# Nanobody variants against the bacterial ribonuclease P protein component

The target was the protein component of bacterial ribonuclease P: MIWSIRERRTFDELVRRGSRVRTATLWCTCLPLPDSTPPRVAFAIGRAVGSAVVRNRLRRRLRMLISAEQLPPGLYLLGARPPVTKRTFEELRMEVQALCERIRAAQIRAAQIRGVT

Starting nanobody (numbered sequentially, not by an antibody scheme): DVQLVESGGGLVQPGGSLRLSCAASGFTQDIRVMGWFRQAPGKEREFIGAILVDIGLTYYAVSEKGRFTISRDNSKNTLYLQMNSLRPEDTAVYYCAADGEGPPETKLENYDYWGQGTLVTVSS

In silico complex, binder last:
Amino acid sequence: MIWSIRERRTFDELVRRGSRVRTATLWCTCLPLPDSTPPRVAFAIGRAVGSAVVRNRLRRRLRMLISAEQLPPGLYLLGARPPVTKRTFEELRMEVQALCERIRAAQIRAAQIRGVT
Amino acid sequence: DVQLVESGGGLVQPGGSLRLSCAASGFTQDIRVMGWFRQAPGKEREFIGAILVDIGLTYYAVSEKGRFTISRDNSKNTLYLQMNSLRPEDTAVYYCAADGEGPPETKLENYDYWGQGTLVTVSS
Repeated sequence: MIWSIRERRTFDELVRRGSRVRTATLWCTCLPLPDSTPPRVAFAIGRAVGSAVVRNRLRRRLRMLISAEQLPPGLYLLGARPPVTKRTFEELRMEVQALCERIRAAQIRAAQIRGVT
Repeated sequence: DVQLVESGGGLVQPGGSLRLSCAASGFTQDIRVMGWFRQAPGKEREFIGAILVDIGLTYYAVSEKGRFTISRDNSKNTLYLQMNSLRPEDTAVYYCAADGEGPPETKLENYDYWGQGTLVTVSS
């Protein structure tokens, strides 16, 4: 599920308003959009991570692992730091799980801020 | 160790155009984000826009209203800011900045590397 470039205006909004979460080798900028289904995930995986073969394999693994998570509707920009390439598949799976837990926690905090006042 | 050098500033009349350049050198393979800030006299340094180097996507402060365009050409490690329809309130020192950490960033305290700035004066 690759994020479409046609949503450039929403990308600006994602960067400006989105929550930022991190794990050891992954990061995500996320913006909840309750009326938008399914969740849309884009990848920021460039030449710093490795060769084209390495990057394509990582994107396939991340796409599969993220699809197994039940992310809320919204926009997600998912990136990786170069040490990610040293992860086994199981290590990456666990890190994606941790990342998604932090995403859900960040979205709960954002909703509470809007609702409390 | 990254070094950024801005160029292209100068005096321009209202309504004119100017293109700024930022040449990056050193450990440039560690750069993930490059961007532009400006500081008008007596004001705080403010974000203009940036590019996420890994995938070539640009993003801008809301206030720019489409007058400014950020690009990176085929000669690596050089960032551009095209400024059109310039107004006297665009007078400022323009700074190039870079960040070695992953997510897109807009806050000045989160950029690791800075140039010395180039002055743009918009005056009749």

All structures and binding outcomes were computed, and none was measured.

## P to Y at position 103

Replacing P with Y at binder position 103, in CDR3, lowered predicted affinity. P103 had rested against target R20, R22 and W27, whereas the mutant could not be placed reliably. Proline's compact, rigid ring probably suited this surface. The starting design remained the running best.

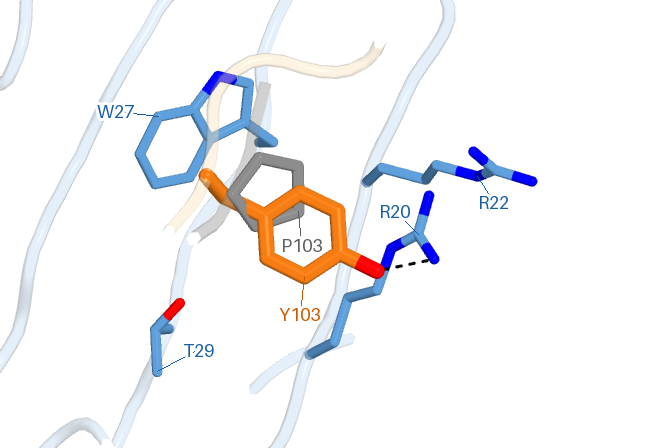
P to Y at position 103 near target R20, R22, W27 and T29, with the old side chain gray, the new one orange and target residues blue. Each close-up shows one of several predicted models, with close polar atoms joined by dashes; the text goes by what most predictions agree on, which may be fewer bonds.

## I to E at position 55

Predicted affinity rose with I to E at position 55, in CDR2, and this mutant became the running best. Both side chains lay against target A44, but neighboring binder D54 gained packing, a salt bridge and a hydrogen bond with target R47. These may have outweighed the contacts lost between binder R32 and target P82, and between binder T58 and target R8.

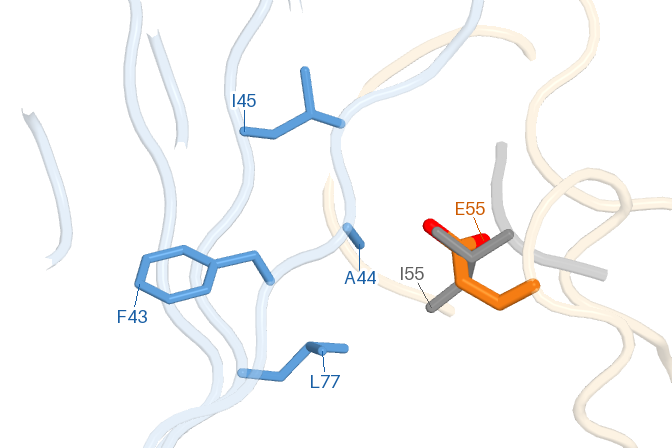
I to E at position 55, with target F43, A44, I45 and L77.

## G to D at position 102

The CDR3 replacement G to D at position 102 was predicted to be deleterious and was dropped. Glycine had grazed target R22 and W27. The mutant had no dependable binding mode, leaving the cause unclear.

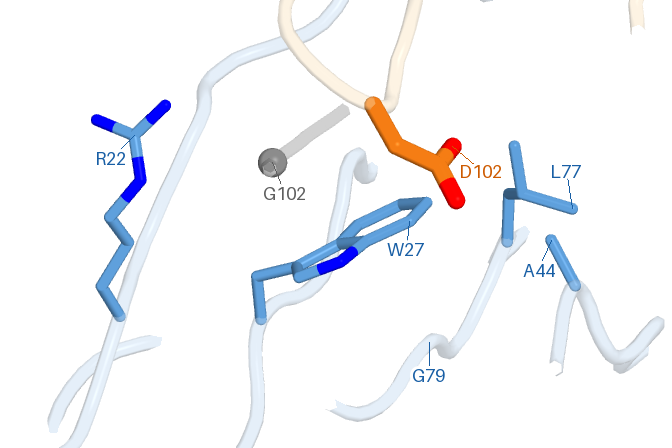
G to D at position 102, overlaid on the earlier design's pose, with target R22, W27, A44 and L77.

## Q to F at position 29

In CDR1, Q to F at position 29 was predicted to be about neutral. Glutamine had only brushed target A48, and phenylalanine found no lasting partner, suggesting a peripheral position. Q29 was retained.

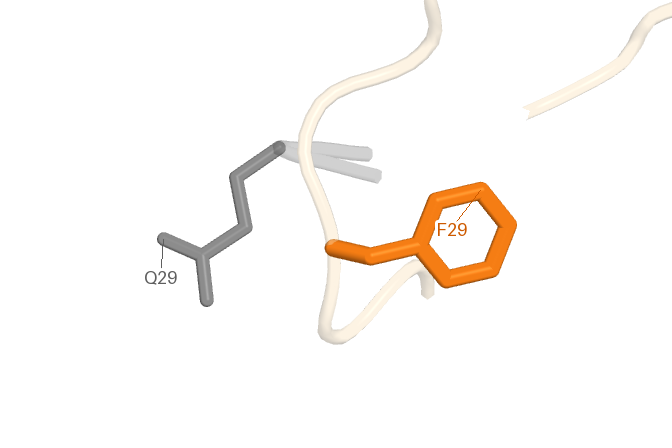
Q to F at position 29, with the old binder overlaid on the new pose.

## T to Y at position 58

With T to Y at position 58, in CDR2, the nanobody was less likely to bind, by the model. T58 had lightly touched target R8, F11 and D12, and the mutant's placement was uncertain. An aromatic ring may have been too bulky here, and threonine stayed.

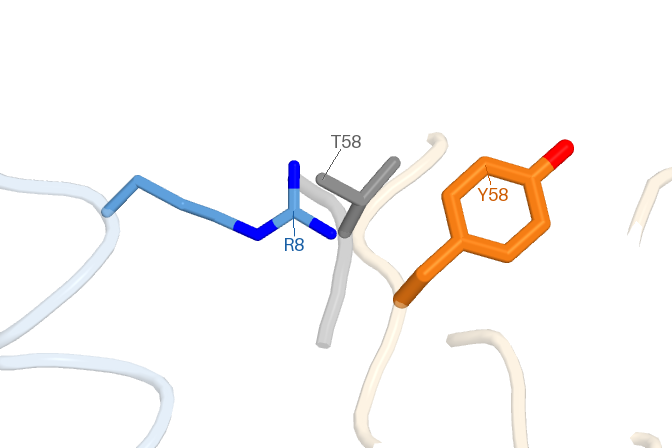
T to Y at position 58, beside target R8.

## D to S at position 30 and L to F at position 57

Together, D to S at position 30 (CDR1) and L to F at position 57 (CDR2) were predicted to be beneficial, and both were carried forward. S30 gave up a marginal contact with target A48. L57 had packed against target I5 and F11, while F57 met F11 and L77. An aromatic ring plausibly suited this hydrophobic patch, although this mutant did not separate the replacements.

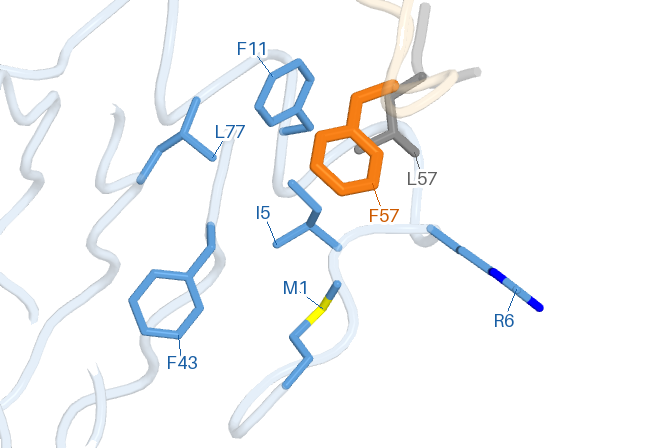
L to F at position 57, with target I5, F11, F43 and L77.

## G to D at position 102, with S30 and F57

On the updated running best, G to D at position 102 made predicted affinity fall sharply. Glycine had skimmed target W27, and no convincing complex emerged with aspartate. The added charge or reduced flexibility may have disturbed CDR3 in this background. G102 was kept.

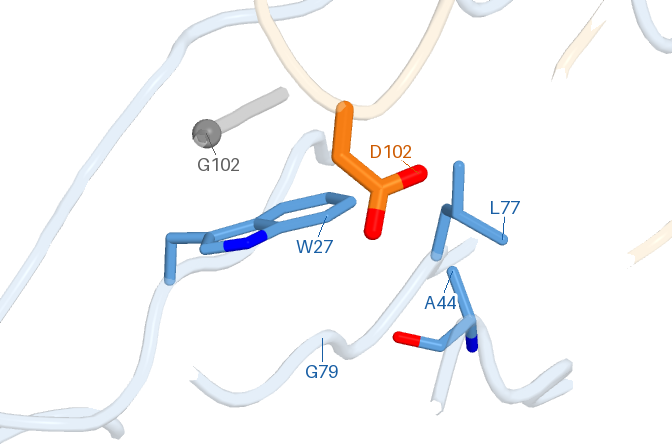
G to D at position 102, superposed on the earlier design's pose, with target W27, A44, L77 and G79.

## T to A at position 58

The mutant with T to A at position 58 was more likely to bind, by the model, and became the running best. Alanine touched target F11 and D12 as lightly as threonine had, and binder L52 lost its packing against F11. The contacts did not explain the gain.

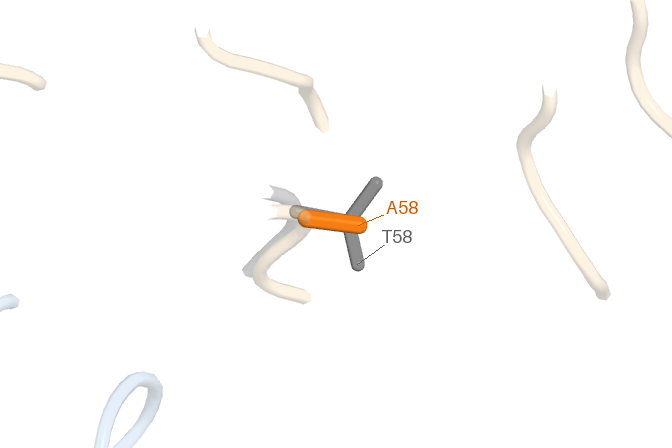
T to A at position 58, with no target residue close enough to draw.

## S to Y at position 30 and F to L at position 57

Predicted affinity fell when S to Y at position 30 accompanied F to L at position 57, and neither was kept. Y30 reached target A48, L57 contacted target I5 as well as F11, and binder L52 regained F11. Added contacts thus did not ensure improvement. The result fitted a preference for F57, but Y30 could also have been responsible.

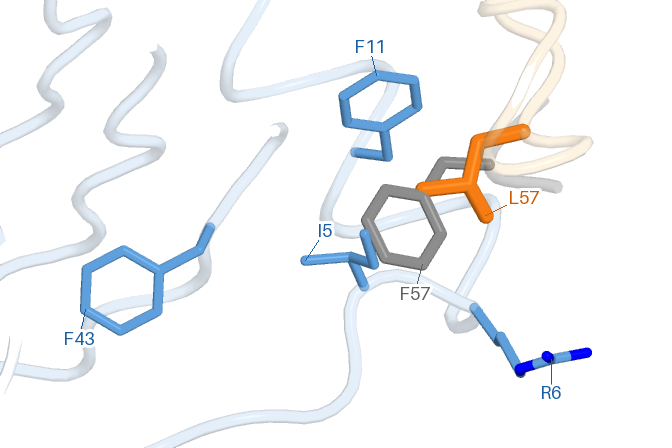
F to L at position 57, with target I5, R6, F11 and F43.

## E to L at position 101

Replacing E with L at position 101, in CDR3, was predicted to be deleterious. A salt bridge to target R81 gave way to a glancing contact, probably leaving a hydrophobic side chain poorly matched to its charged neighbor. The running best kept E101.

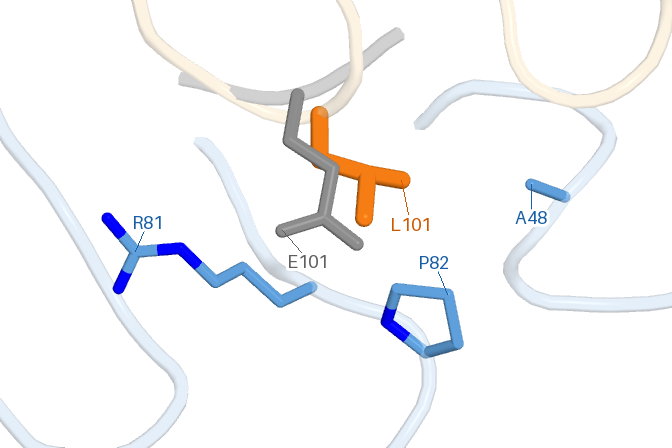
E to L at position 101, near target A48, R81 and P82.

## Y to I at position 59 and E to D at position 105

Combining Y to I at position 59 (CDR2) with E to D at position 105 (CDR3) made the nanobody far less likely to bind, by the model. Y59 had covered target F11, D12 and V15, and E105 had formed a salt bridge with target R20. The mutant lacked a reliable orientation and was discarded. Either the lost ring or the shorter acid could have been the cause.

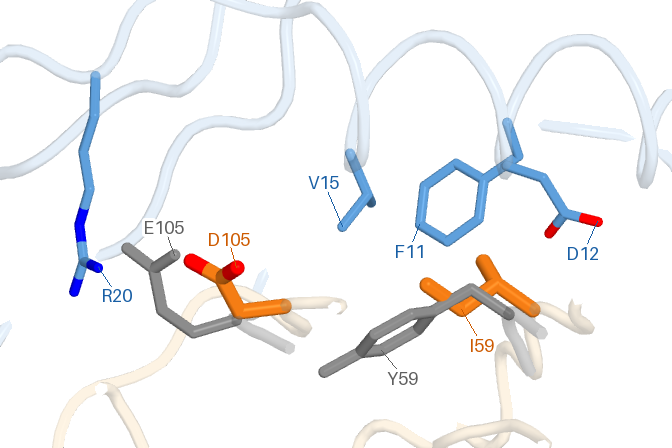
Y to I at position 59 and E to D at position 105, with target F11, D12, V15 and R20.

## G to D at position 102, with A58

In the A58 background, G to D at position 102 was predicted to be strongly deleterious and was not retained. Glycine's faint contact with target W27 again gave way to an uncertain complex, so alanine at position 58 had not made aspartate tolerable.

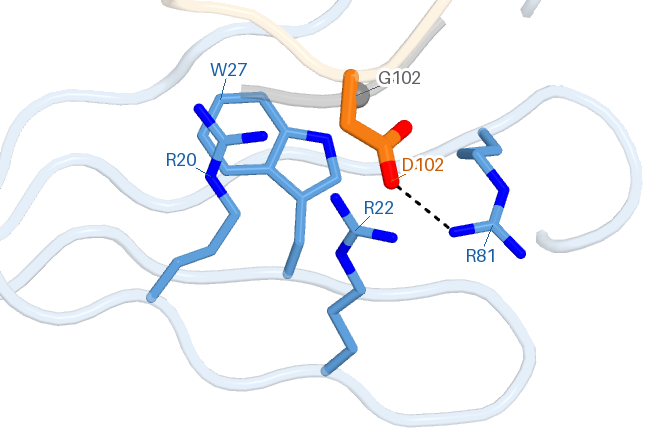
G to D at position 102, with target R20, R22, W27 and R81.

## A to T at position 58 and D to R at position 99

Pairing A to T at position 58 with D to R at position 99, in CDR3, raised predicted affinity and gave a new running best. Position 58 still grazed target F11 and D12, while binder E101 gained packing against target R81. Neither D99 nor R99 steadily touched the target. Because T58 had earlier ranked below A58, R99 was the likelier contributor, perhaps acting within the loop.

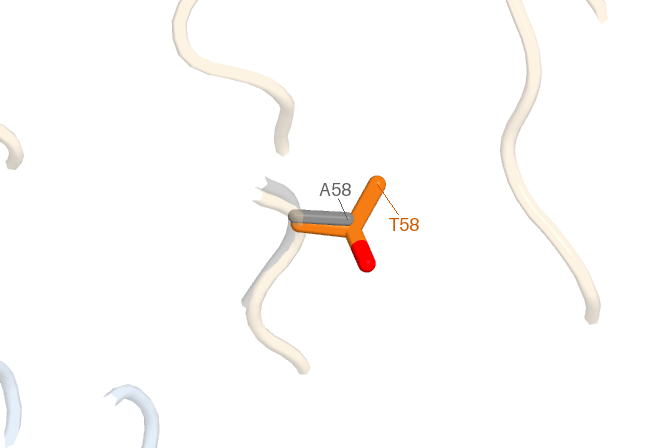
A to T at position 58, with no target residue within drawing range.

## E to Y at position 55 and P to V at position 104

A large fall in predicted affinity followed E to Y at position 55 (CDR2) with P to V at position 104 (CDR3), and both were rejected. E55 had contacted target A44 and hydrogen-bonded to the backbone of target I45. P104 had nestled among target V15, W27 and L77, its backbone hydrogen-bonding to R20. The mutant could not be positioned with confidence, and disruption at either site might have sufficed.

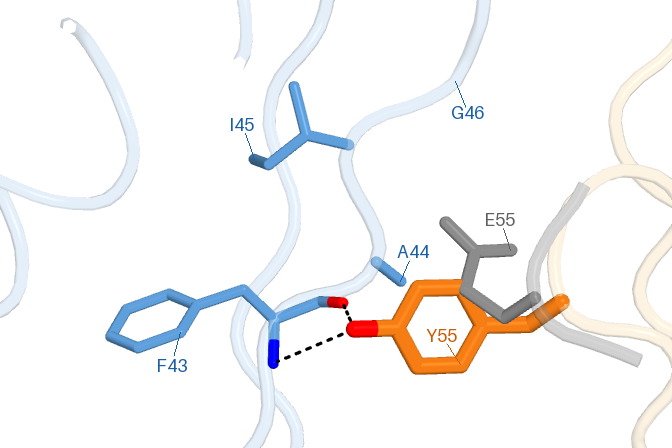
E to Y at position 55, with target F43, A44, I45 and G46.

## P to L at position 103

Predicted affinity fell steeply with P to L at position 103, and proline stayed. P103 had leaned on target W27, whereas leucine contacted target F11, L14, V15, T29 and L77. Binder L52 gained F11, but binder R32, Y59 and Y60 lost contacts with target G46, F11 and D12, respectively. As with tyrosine, a larger residue seemed to upset the fit.

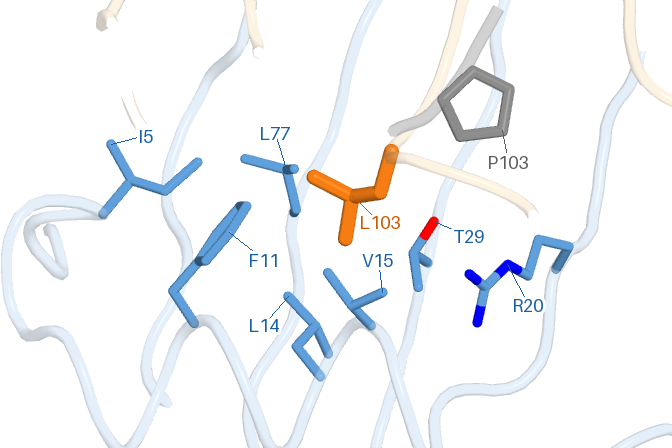
P to L at position 103, with target F11, L14, V15, T29 and L77.

## E to G at position 101

The replacement E to G at position 101 left predicted affinity essentially unchanged and was not adopted. Packing against target R81 disappeared, while binder F57 gained target L77. The R81 contact therefore appeared dispensable in this background.

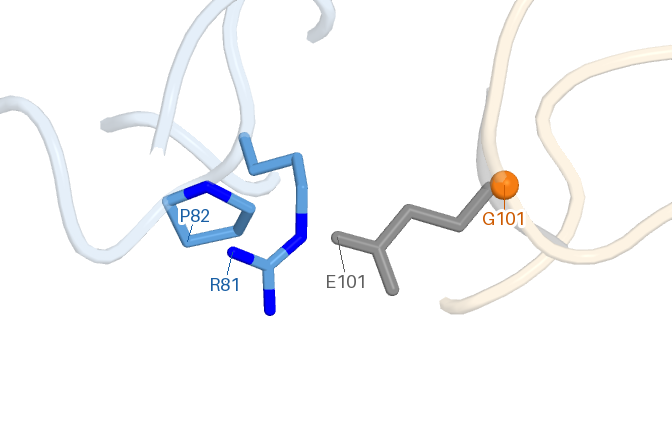
E to G at position 101, beside target R81 and P82.

## G to D at position 102, with R99

In the R99 background, G to D at position 102 was predicted to be beneficial and was kept. D102 packed against target W27, which glycine had only grazed, and binder F57 gained target L77. Binder R32 and E101 lost their packing against target G46 and R81, respectively.

The same replacement had fared far worse in a background differing only by having D99. Arginine there may have relieved repulsion within the acidic CDR3, although the target contacts did not establish this.

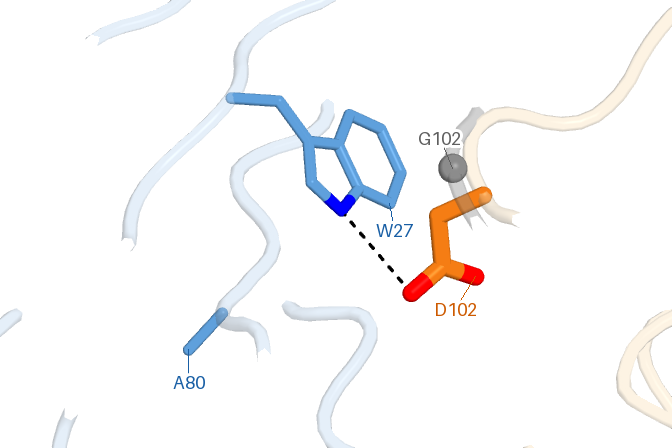
G to D at position 102, with target W27 and A80.

## The final design and what the predictions favored

This last mutant was the best overall, with predicted affinity far above the start: DVQLVESGGGLVQPGGSLRLSCAASGFTQSIRVMGWFRQAPGKEREFIGAILVDEGFTYYAVSEKGRFTISRDNSKNTLYLQMNSLRPEDTAVYYCAARGEDPPETKLENYDYWGQGTLVTVSS

It differed from the starting nanobody at S30, E55, F57, R99 and D102, and its interface was modelled with confidence.

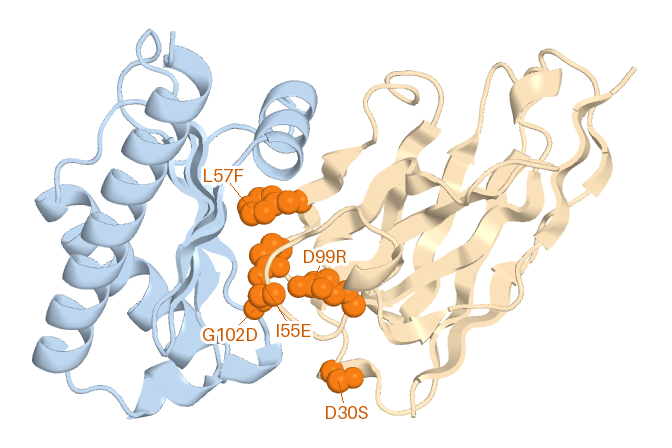
The final complex, with the target pale blue, the binder pale orange and side chains that differ from the start as orange spheres.

The predictions favored a hydrophobic center built from CDR2 aromatics and CDR3 prolines. Binder F57 lay against target F11, A42 and L77, and binder Y59 against F11 and V15. Binder P103 and P104 met target W27, with P104 also reaching V15 and L77.

Around this center, they favored acidic side chains. Binder D54 and E105 formed salt bridges with target R47 and R20, respectively, and binder E55 hydrogen-bonded to the target I45 backbone. Framework Y60 and V62 added packing against target R8 and R16, although binder K65 and R72 remained near the like charges of target R9 and R47.

The predictions disfavored larger residues at position 103, tyrosine at 58, leucine at 101, and the paired replacements tried at 30 and 57 (to Y and L), 59 and 105, and 55 and 104. They favored aspartate at position 102 only alongside R99, and glycine there when D99 was present.